Researcher: The target is a bacterial MEKHLA domain-containing protein: MKQYPSPENGYLHEHADLLISSYQRLTGKKLIDSRHVDIGKALFDADFVVVSHGTESDPIFNYGNKSALKSFELSWSEFVALPSRKSAKPLDRDERQDLLARVTAFGFIDDYRGLRISSTGRTFWIENATVWNLIDNNGAFRGQAAMFKP

The starting nanobody, numbered sequentially along its chain, is: QVQLVESGGGLVQTGDSLRLSCAASGRTFSLRIMGWFRQAPGKERELVAAIAIDPDYPYYADFAKGRFTISRDNAKNMLYLRMSSLKPEDTAVYYCAARRRLGAPRLASAYDYWGQGTQVTVSS

Predicted structure:
């Protein structure tokens, strides 16, 4: 999903549905109010950050809503060319192992805290972030997503 | 495709220990999480403990931490709940449950298979 979200592509409707449905399935919570007619637009315009990446070994972002682009100070084209590891300070070994164990065990965590880095080198803390696996309707793993309030 | 049968319930006194067992049969290789729920009269069914499968990773409700231990015997397709320091408020029907998909352990609607339950009664 490399195209900018627009009315012509339903604001990447299929990917937005993957993000939203995986979130609800794993956490039991709604990411976007189900009363929205256009969930792709609602997600793109949301006042919280949503990002995702795929399944490759050094994952590159494949989605960021407007709040994400603002927080990371990137255009869409720059954001979807950025390896996700370059947006954060590394976790220490024990924290990384615990994170991986919990996400592997349950498919998500919702108490993540980390230091993020914008394109201009500005750092900012995120707290109580949700990280979840993207699982399509056939049960196939499609990557990971994160949500946090800026 | 999966059948769950609980056993080990009964009448015990405050402070006692009790071990519940759940035998799983059928297509158990598809399961990703198993757990114990309980339901007291007039109350909603609530998670007690769950365990993710391969790798095994336990999760406990707050009231269960430090008193209850969930464990699994993969070779025998058994799930266990050891309950210690039992209190009258632990009185409930205890249900074994299992699900094919990952997710929040406390979300009862996500569990695909349920046992018929075993009664635990803790007297003062």
């Amino acid at each position: 999903m490399k195209q900018y979200p627009s009315p012509e592509n339903g604001y990447l409707h299929e990917h937005a549905d993957l993000l939203i449905s995986s979130y609800q399935r794993l956490t039991g919570k709604k990411l976007i109010d189900s009363r929205h007619v256009d969930i792709g637009k609602a997600l793109f315009d949301a006042d919280f950050v949503v990002v995702s990446h795929g399944t490759e070994s050094d994952p590159i972002f494949n989605y960021g809503n407007k709040s994400a682009l603002k927080s990371f100070e990137l255009s869409w084209s720059e954001f979807v060319a950025l390896p996700s590891r370059k947006s954060a300070k590394p976790l220490d070994r024990d924290e990384r192992q615990d994170l991986l164990a919990r996400v592997t065990a349950f498919g998500f965590i919702d108490d993540y805290r980390g230091l993020r880095i914008s394109s201009t080198g500005r750092t900012f803390w995120i707290e109580n972030a949700t990280v979840w696996n993207l699982i399509d309707n056939n049960g196939a793993f499609r990557g990971q997503a994160a949500m946090f309030k800026p | 495709q999966v059948q769950l049968v609980e056993s080990g319930g009964g009448l015990v006194q405050t402070g006692d220990s009790l071990r519940l067992s759940c035998a799983a049969s059928g297509r158990t290789f598809s399961l990703r999480i198993m757990g114990w729920f309980r339901q007291a009269p007039g109350k909603e069914r609530e998670l007690v403990a769950a365990i993710a499968i391969d790798p095994d990773y336990p999760y406990y409700a707050d009231f269960a931490k430090g008193r209850f231990t969930i464990s699994r015997d993969n070779a025998k397709n058994m799930l266990y709940l050891r309950m210690s320091s039992l209190k009258p408020e632990d009185t409930a029907v205890y249900y074994c449950a299992a699900r094919r998909r990952l997710g929040a352990p406390r979300l009862a609607s996500a569990y695909d298979y349920w046992g018929q339950g075993t009664q635990v009664t803790v007297s003062s």

Modeller: All structures and binding effects here are computed, and only experiments could confirm them.

Researcher: What does L102S/P105A do in the binder's CDR3? Leu102 rests against the target's Phe106 and Gly107, and Pro105 also touches Phe106.

Modeller: The modelled interaction gets much weaker, with no reliable placement on the target. Both edits remove hydrocarbon beside an aromatic ring, and losing proline may also loosen the loop.

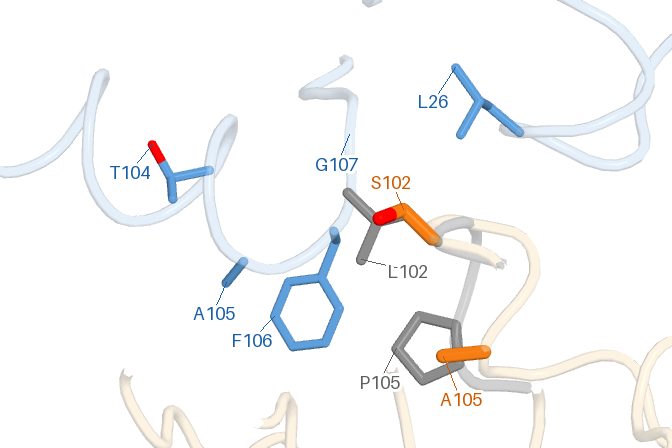
L102S/P105A overlaid on the starting pose near target Phe106 and Gly107, with old side chains gray, new ones orange and target residues blue. Each close-up shows one of several predicted models, with close polar atoms joined by dashes; the text goes by what most predictions agree on, which may be fewer bonds.

Researcher: And A104L/P105D? Binder Ala104 touches the target's Thr27 and Phe108 and forms a backbone hydrogen bond with Leu26, while our Pro105 meets Phe106.

Modeller: That design is predicted to bind worse, and its position is uncertain. Aspartate puts a charge where proline met a nonpolar ring, and leucine may fit poorly, but their effects can't be separated.

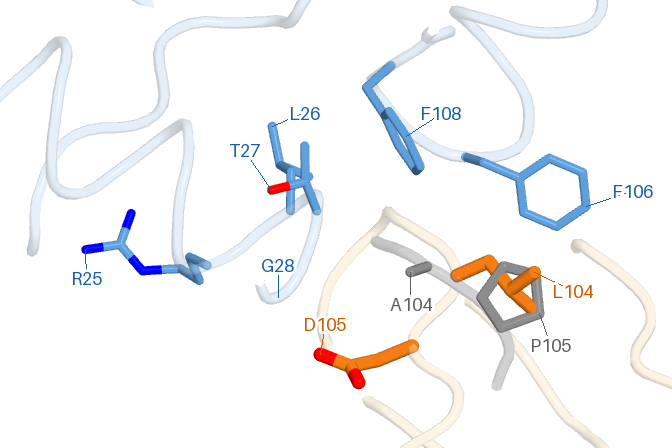
A104L/P105D overlaid on the starting pose, with target Leu26, Thr27, Phe106 and Phe108.

Researcher: Suppose the edits are Y57V/A104L. Our CDR2 Tyr57 lies along the target's Ala101, Arg102, Ala105 and Phe106, and our Ala104 meets Leu26, Thr27 and Phe108.

Modeller: They are predicted to diminish binding sharply, leaving no dependable arrangement. Valine is probably too short to cover that stretch of target helix, though Leu104 may contribute too.

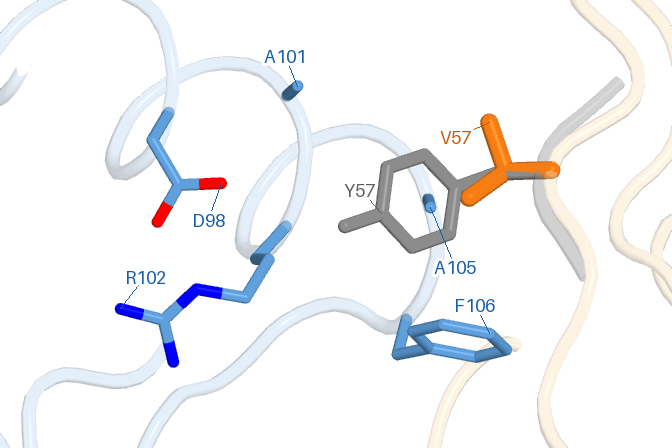
Y57V overlaid on the starting pose beside target Ala101, Arg102, Ala105 and Phe106.

Researcher: How about Y57H/G103S? That changes the same tyrosine, plus our Gly103, whose backbone hydrogen-bonds to the target's Phe106.

Modeller: The modelled interaction gets weaker, and the binding geometry is unclear. Histidine keeps a ring, but a smaller, more polar one that may cover the helix less well. Serine could also alter the CDR3 turn.

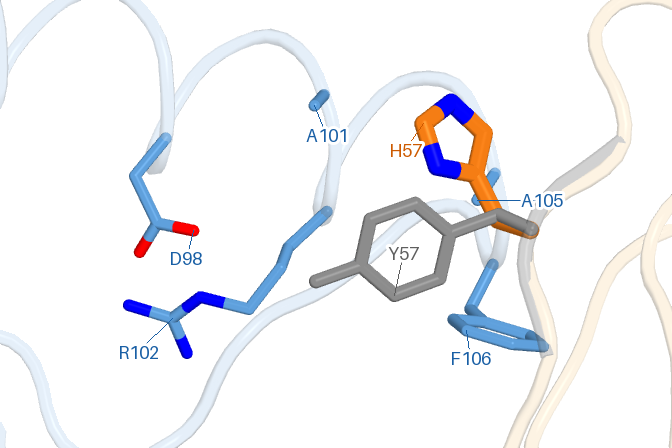
Y57H overlaid on the starting pose beside target Arg102, Ala105 and Phe106.

Researcher: What happens with I33W/G103A? Our CDR1 Ile33 touches the target's Phe106, the residue that Gly103 bonds to.

Modeller: This one is predicted to bind far worse, without a trustworthy docking position. Tryptophan may crowd Phe106, although the alanine's share is unknown.

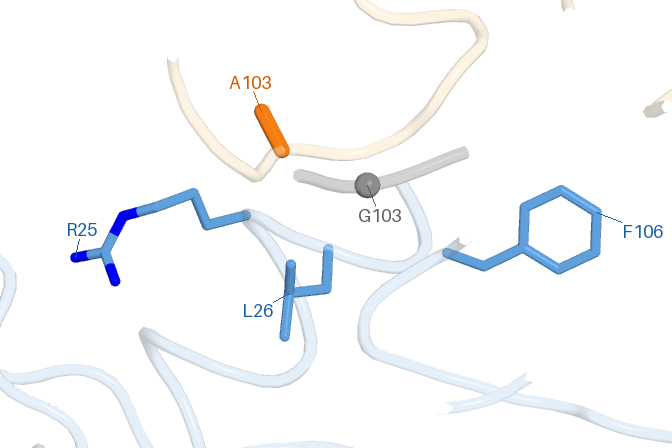
G103A with target Arg25, Leu26 and Phe106.

Researcher: Consider G103F/A104M, at the binder residues whose backbones bond to the target's Phe106 and Leu26, respectively.

Modeller: Predicted binding is about the same, but the nanobody shifts. Phe103 touches the target's Leu26, Ala105, Phe106 and Gly107, with a backbone bond to Ala105. Met104 touches Leu26 and takes over the backbone bond to Phe106. Our Tyr59 reaches Phe108 and hydrogen-bonds to Asp110, which also gains our like-charged Asp62 as a neighbour.

Meanwhile, our Ala52 and Tyr57 lose the target's Ala105, and our Leu102 loses Phe106. Gains and losses seem to cancel, and the starting design remains the current lead.

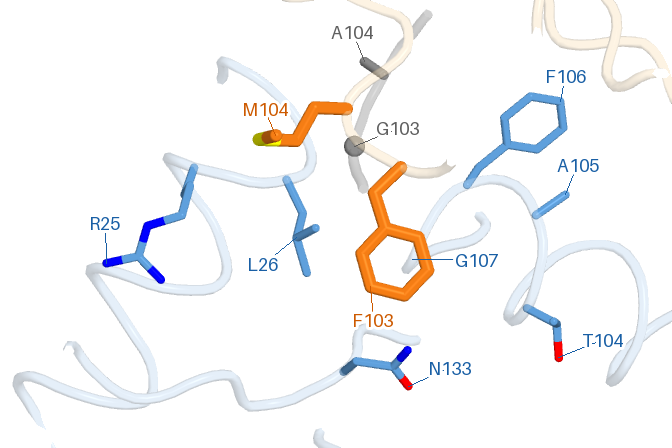
G103F/A104M with target Leu26, Ala105, Phe106 and Gly107.

Researcher: And A52P/R101V? Binder Ala52 sits against the target's Ala105 and Phe106, and binder Arg101 is near the target's similarly positive Arg25.

Modeller: The pair is predicted to diminish binding greatly, and no convincing complex emerges. Proline may distort CDR2, outweighing any relief from charge repulsion, or Arg101 may help shape CDR3.

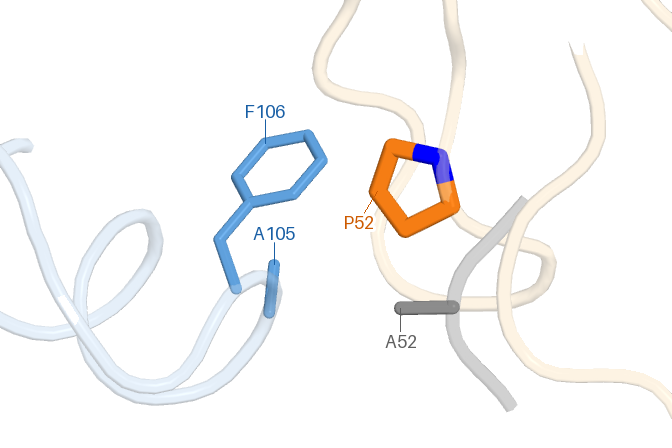
A52P beside target Ala105 and Phe106.

Researcher: What about F29S/Y59W? Our Phe29 has no consistent target contact, and our Tyr59 leans on the target's Phe106.

Modeller: The modelled interaction gets stronger, making this the current lead. Trp59 keeps the Phe106 contact, Ser29 stays off the target, and our Leu107 now meets the target's Gly28. A broader ring plausibly covers Phe106 better, though an indirect effect of Ser29 can't be excluded.

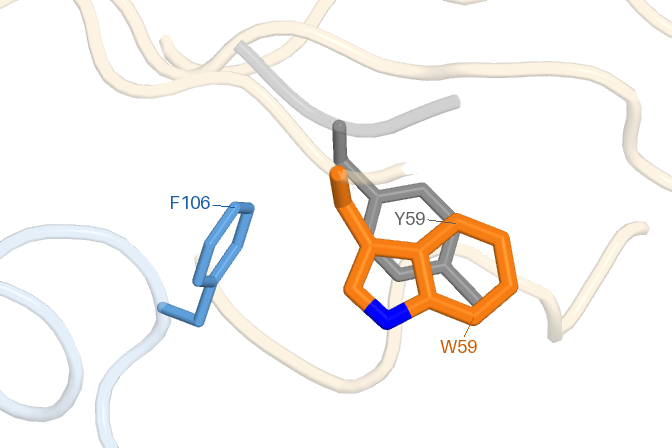
Y59W beside target Phe106.

Researcher: On that background, what does S29F/A104L do? Our Ser29 makes no lasting contact, and our Ala104 meets the target's Leu26, Thr27 and Phe108.

Modeller: It is predicted to bind much worse, with no settled orientation. The starting design accommodated Phe29, while every design with Leu104 has lost ground. That suggests leucine fits badly here, although it never appears alone.

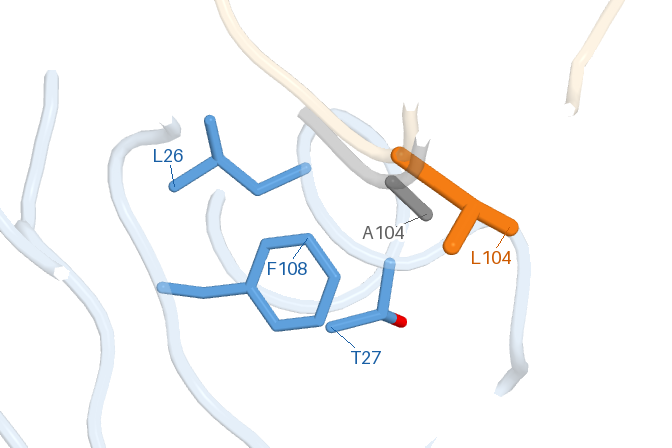
A104L with target Leu26, Thr27 and Phe108.

Researcher: And W59M/G103I? Both binder residues engage the target's Phe106, Trp59 through its ring and Gly103 through its backbone.

Modeller: The modelled interaction becomes far weaker than the current lead's, and the placement is unreliable. Flexible methionine may be a poor substitute for a flat aromatic surface. This pair can't tell us how isoleucine behaves by itself.

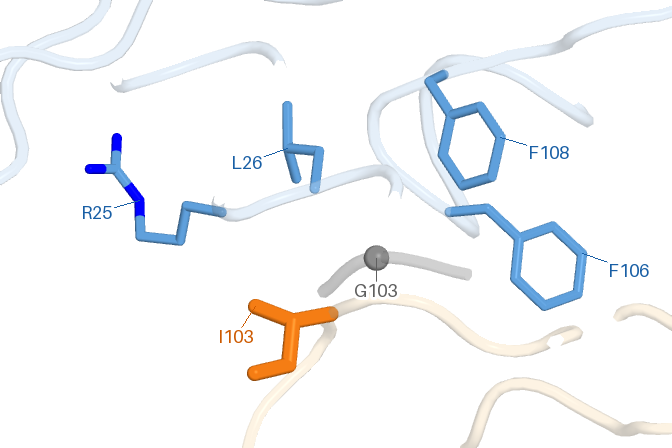
G103I with target Arg25, Leu26, Phe106 and Phe108.

Researcher: How does A52F/R101Q fare? Again, our Ala52 touches the target's Ala105 and Phe106, and our Arg101 lies near its Arg25.

Modeller: Those edits are predicted to diminish binding heavily, with no clear docking arrangement. Position 52 may have room only for a small residue. Both designs that change it also remove Arg101, however, so either position could be responsible.

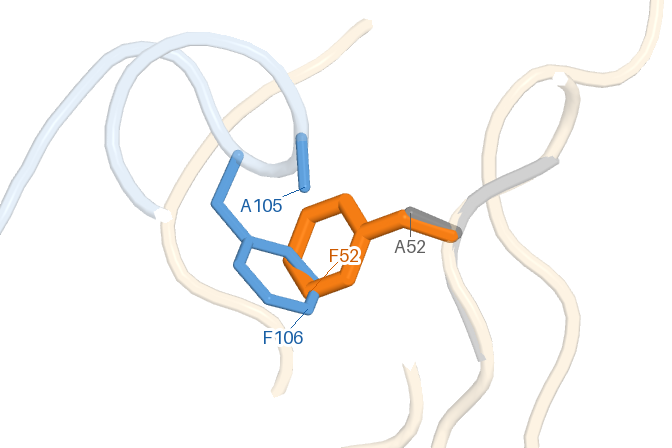
A52F overlaid on the earlier pose beside target Ala105 and Phe106.

Researcher: Take A104Y/L107F. Our Ala104 lies against the target's Leu26, Thr27 and Phe108, and our Leu107 against Gly28.

Modeller: The design is predicted to bind far worse and finds no well-defined position. The added rings may be too bulky where CDR3 runs close to the target's backbone.

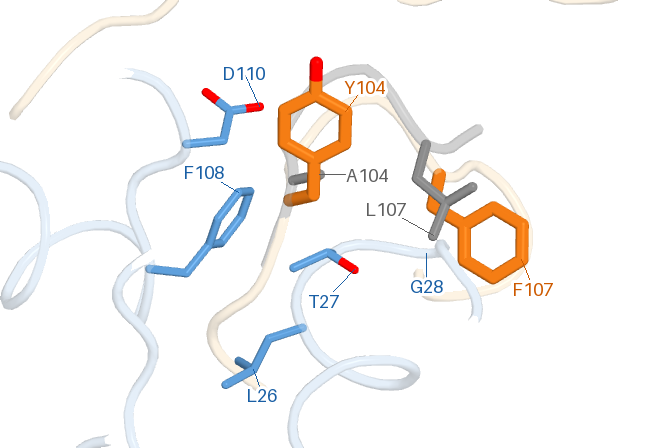
A104Y/L107F with target Leu26, Thr27, Gly28, Phe108 and Asp110.

Researcher: What about G103I/A104D? Our Gly103 has its backbone bond to the target's Phe106, and our Ala104 has its bond to Leu26 and its contacts with Thr27 and Phe108.

Modeller: Together they are predicted to boost binding, and this becomes the current lead. Ile103 gives up the Phe106 bond and only grazes the target from Arg25 to Gly28. Asp104 keeps alanine's contacts, despite sitting near the target's negative Asp110.

Our Trp59 gains Phe108, and our Arg101 is no longer close to Arg25, while our Leu102 loses the target's Gly107 and our Leu107 loosens from Gly28. A small resettling may improve aromatic contact and ease the repulsion between arginines, but neither edit can take the credit alone. Ile103 is evidently acceptable with these neighbours, which casts more suspicion on Met59 earlier.

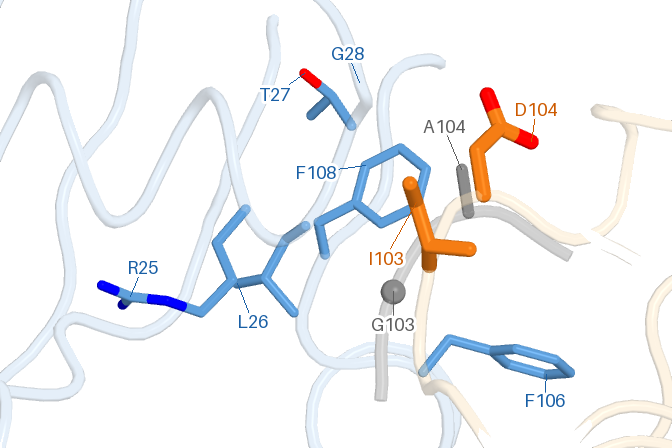
G103I/A104D with target Arg25, Leu26, Thr27, Gly28, Phe106 and Phe108.

Researcher: And D54S/R99K? Neither binder residue, Asp54 in CDR2 or Arg99 in CDR3, touches the target consistently.

Modeller: The modelled interaction gets stronger, so both edits join the current lead. Ser54 and Lys99 make no steady contact either, but our Leu102 now reaches the target's Leu26. The effect may come through loop shape, since the contacts explain little.

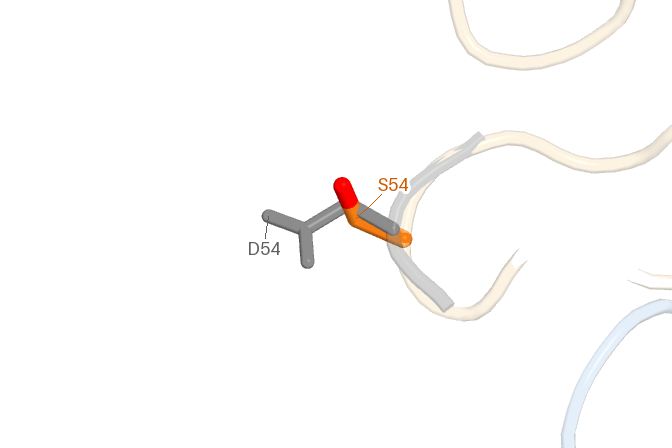
D54S, with no target residue close enough to be drawn.

Researcher: What follows from I33V/L107F? Our Ile33 touches the target's Phe106, and our Leu107 just brushes Thr27 and Gly28.

Modeller: It is predicted to bind much worse, with no dependable placement. Valine is a carbon shorter and may fall short of Phe106, while phenylalanine at binder position 107 may disturb CDR3.

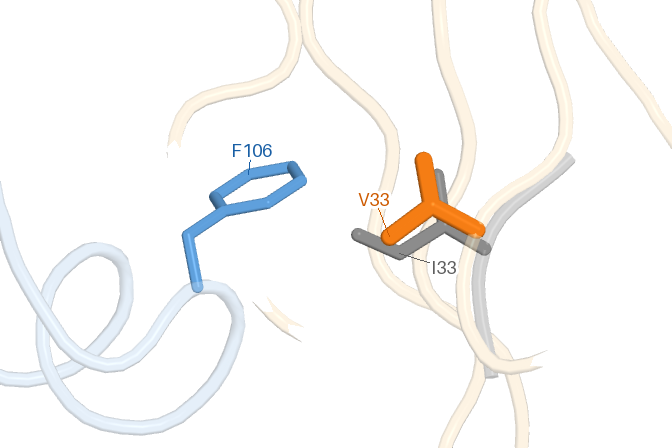
I33V beside target Phe106.

Researcher: How about W59Y/D104N? Our Trp59 spans the target's Phe106 and Phe108. Our Asp104 bonds to Leu26, touches Thr27 and Phe108, and lies near Asp110.

Modeller: The modelled interaction gets far weaker, and the geometry becomes uncertain. Removing the like charge near Asp110 therefore brings no net gain here. Tyrosine may span the target's rings less well than tryptophan, or aspartate may help organize CDR3.

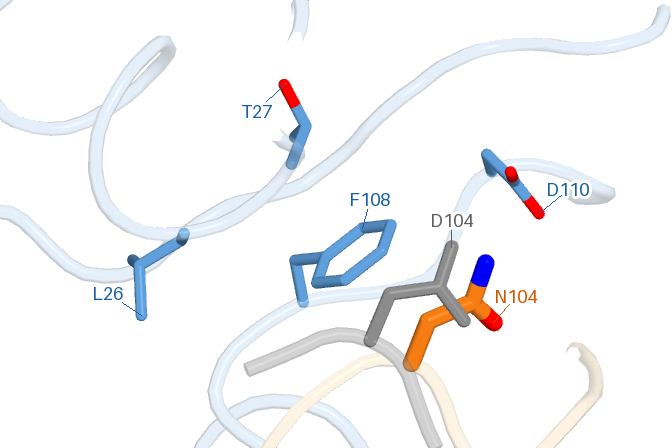
D104N with target Leu26, Thr27, Phe108 and Asp110.

Researcher: And I33V/L107V, where our Ile33 meets the target's Phe106 and our Leu107 skims Thr27 and Gly28?

Modeller: That is predicted to diminish binding greatly. Neither valine holds a steady target contact, and our Leu102 loses the target's Leu26. This fits the idea that position 33 needs isoleucine's reach, though shortening Leu107 may matter as well.

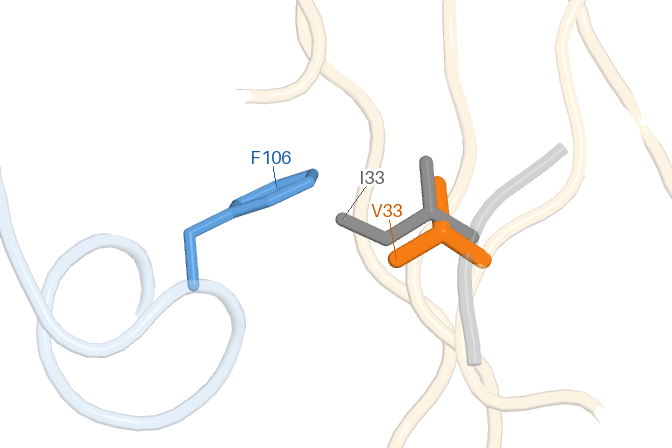
I33V next to target Phe106.

Researcher: Which design comes out best overall?

Modeller: The current lead, carrying F29S/D54S/Y59W/R99K/G103I/A104D. It is predicted to bind far better than the start, with a confidently modelled interface: QVQLVESGGGLVQTGDSLRLSCAASGRTSSLRIMGWFRQAPGKERELVAAIAISPDYPWYADFAKGRFTISRDNAKNMLYLRMSSLKPEDTAVYYCAAKRRLIDPRLASAYDYWGQGTQVTVSS

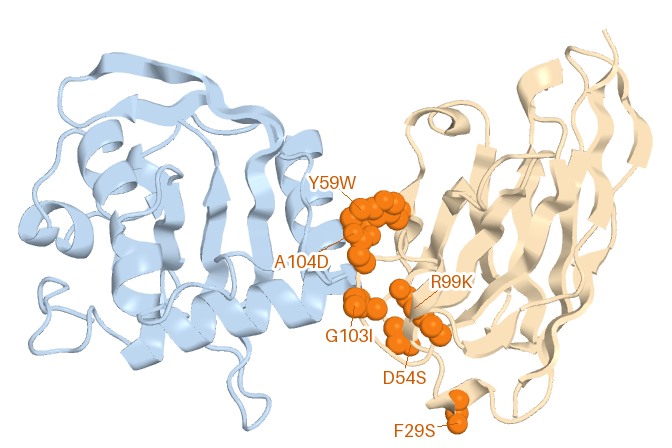
The whole final complex, with the target pale blue, the binder pale orange and side chains that differ from the start as orange spheres.

Researcher: So what does this target want from a binder?

Modeller: The predictions favor a close-fitting nonpolar surround for the target's Phe106, supplied by binder Ile33, Ala52, Trp59, Leu102 and Pro105. That means a medium-sized aliphatic residue at 33, a small one at 52, and leucine and proline retained in CDR3. At 59 they favor a broad aromatic ring that also reaches the target's Phe108.

Our Tyr57 lies along the target helix at Ala101, Arg102 and Ala105 and hydrogen-bonds to Asp98, while our Pro55 also touches Ala105. Across the site, our Leu102 meets the target's Leu26 and our Ile103 meets Gly28. Binder Asp104, favored alongside Ile103, keeps the backbone bond to Leu26 and touches Thr27 and Phe108. Our Arg106 forms a salt bridge with the target's Asp110, perhaps offsetting Asp104's nearby negative charge.

On the binder, the predictions argue against shrinking positions 33, 57 or 59, putting proline or phenylalanine at 52, introducing polar residues at 102 or 105, using leucine or tyrosine at 104, or replacing Leu107. Because all edits come in pairs, each of these preferences is an inference that may depend on the accompanying edit.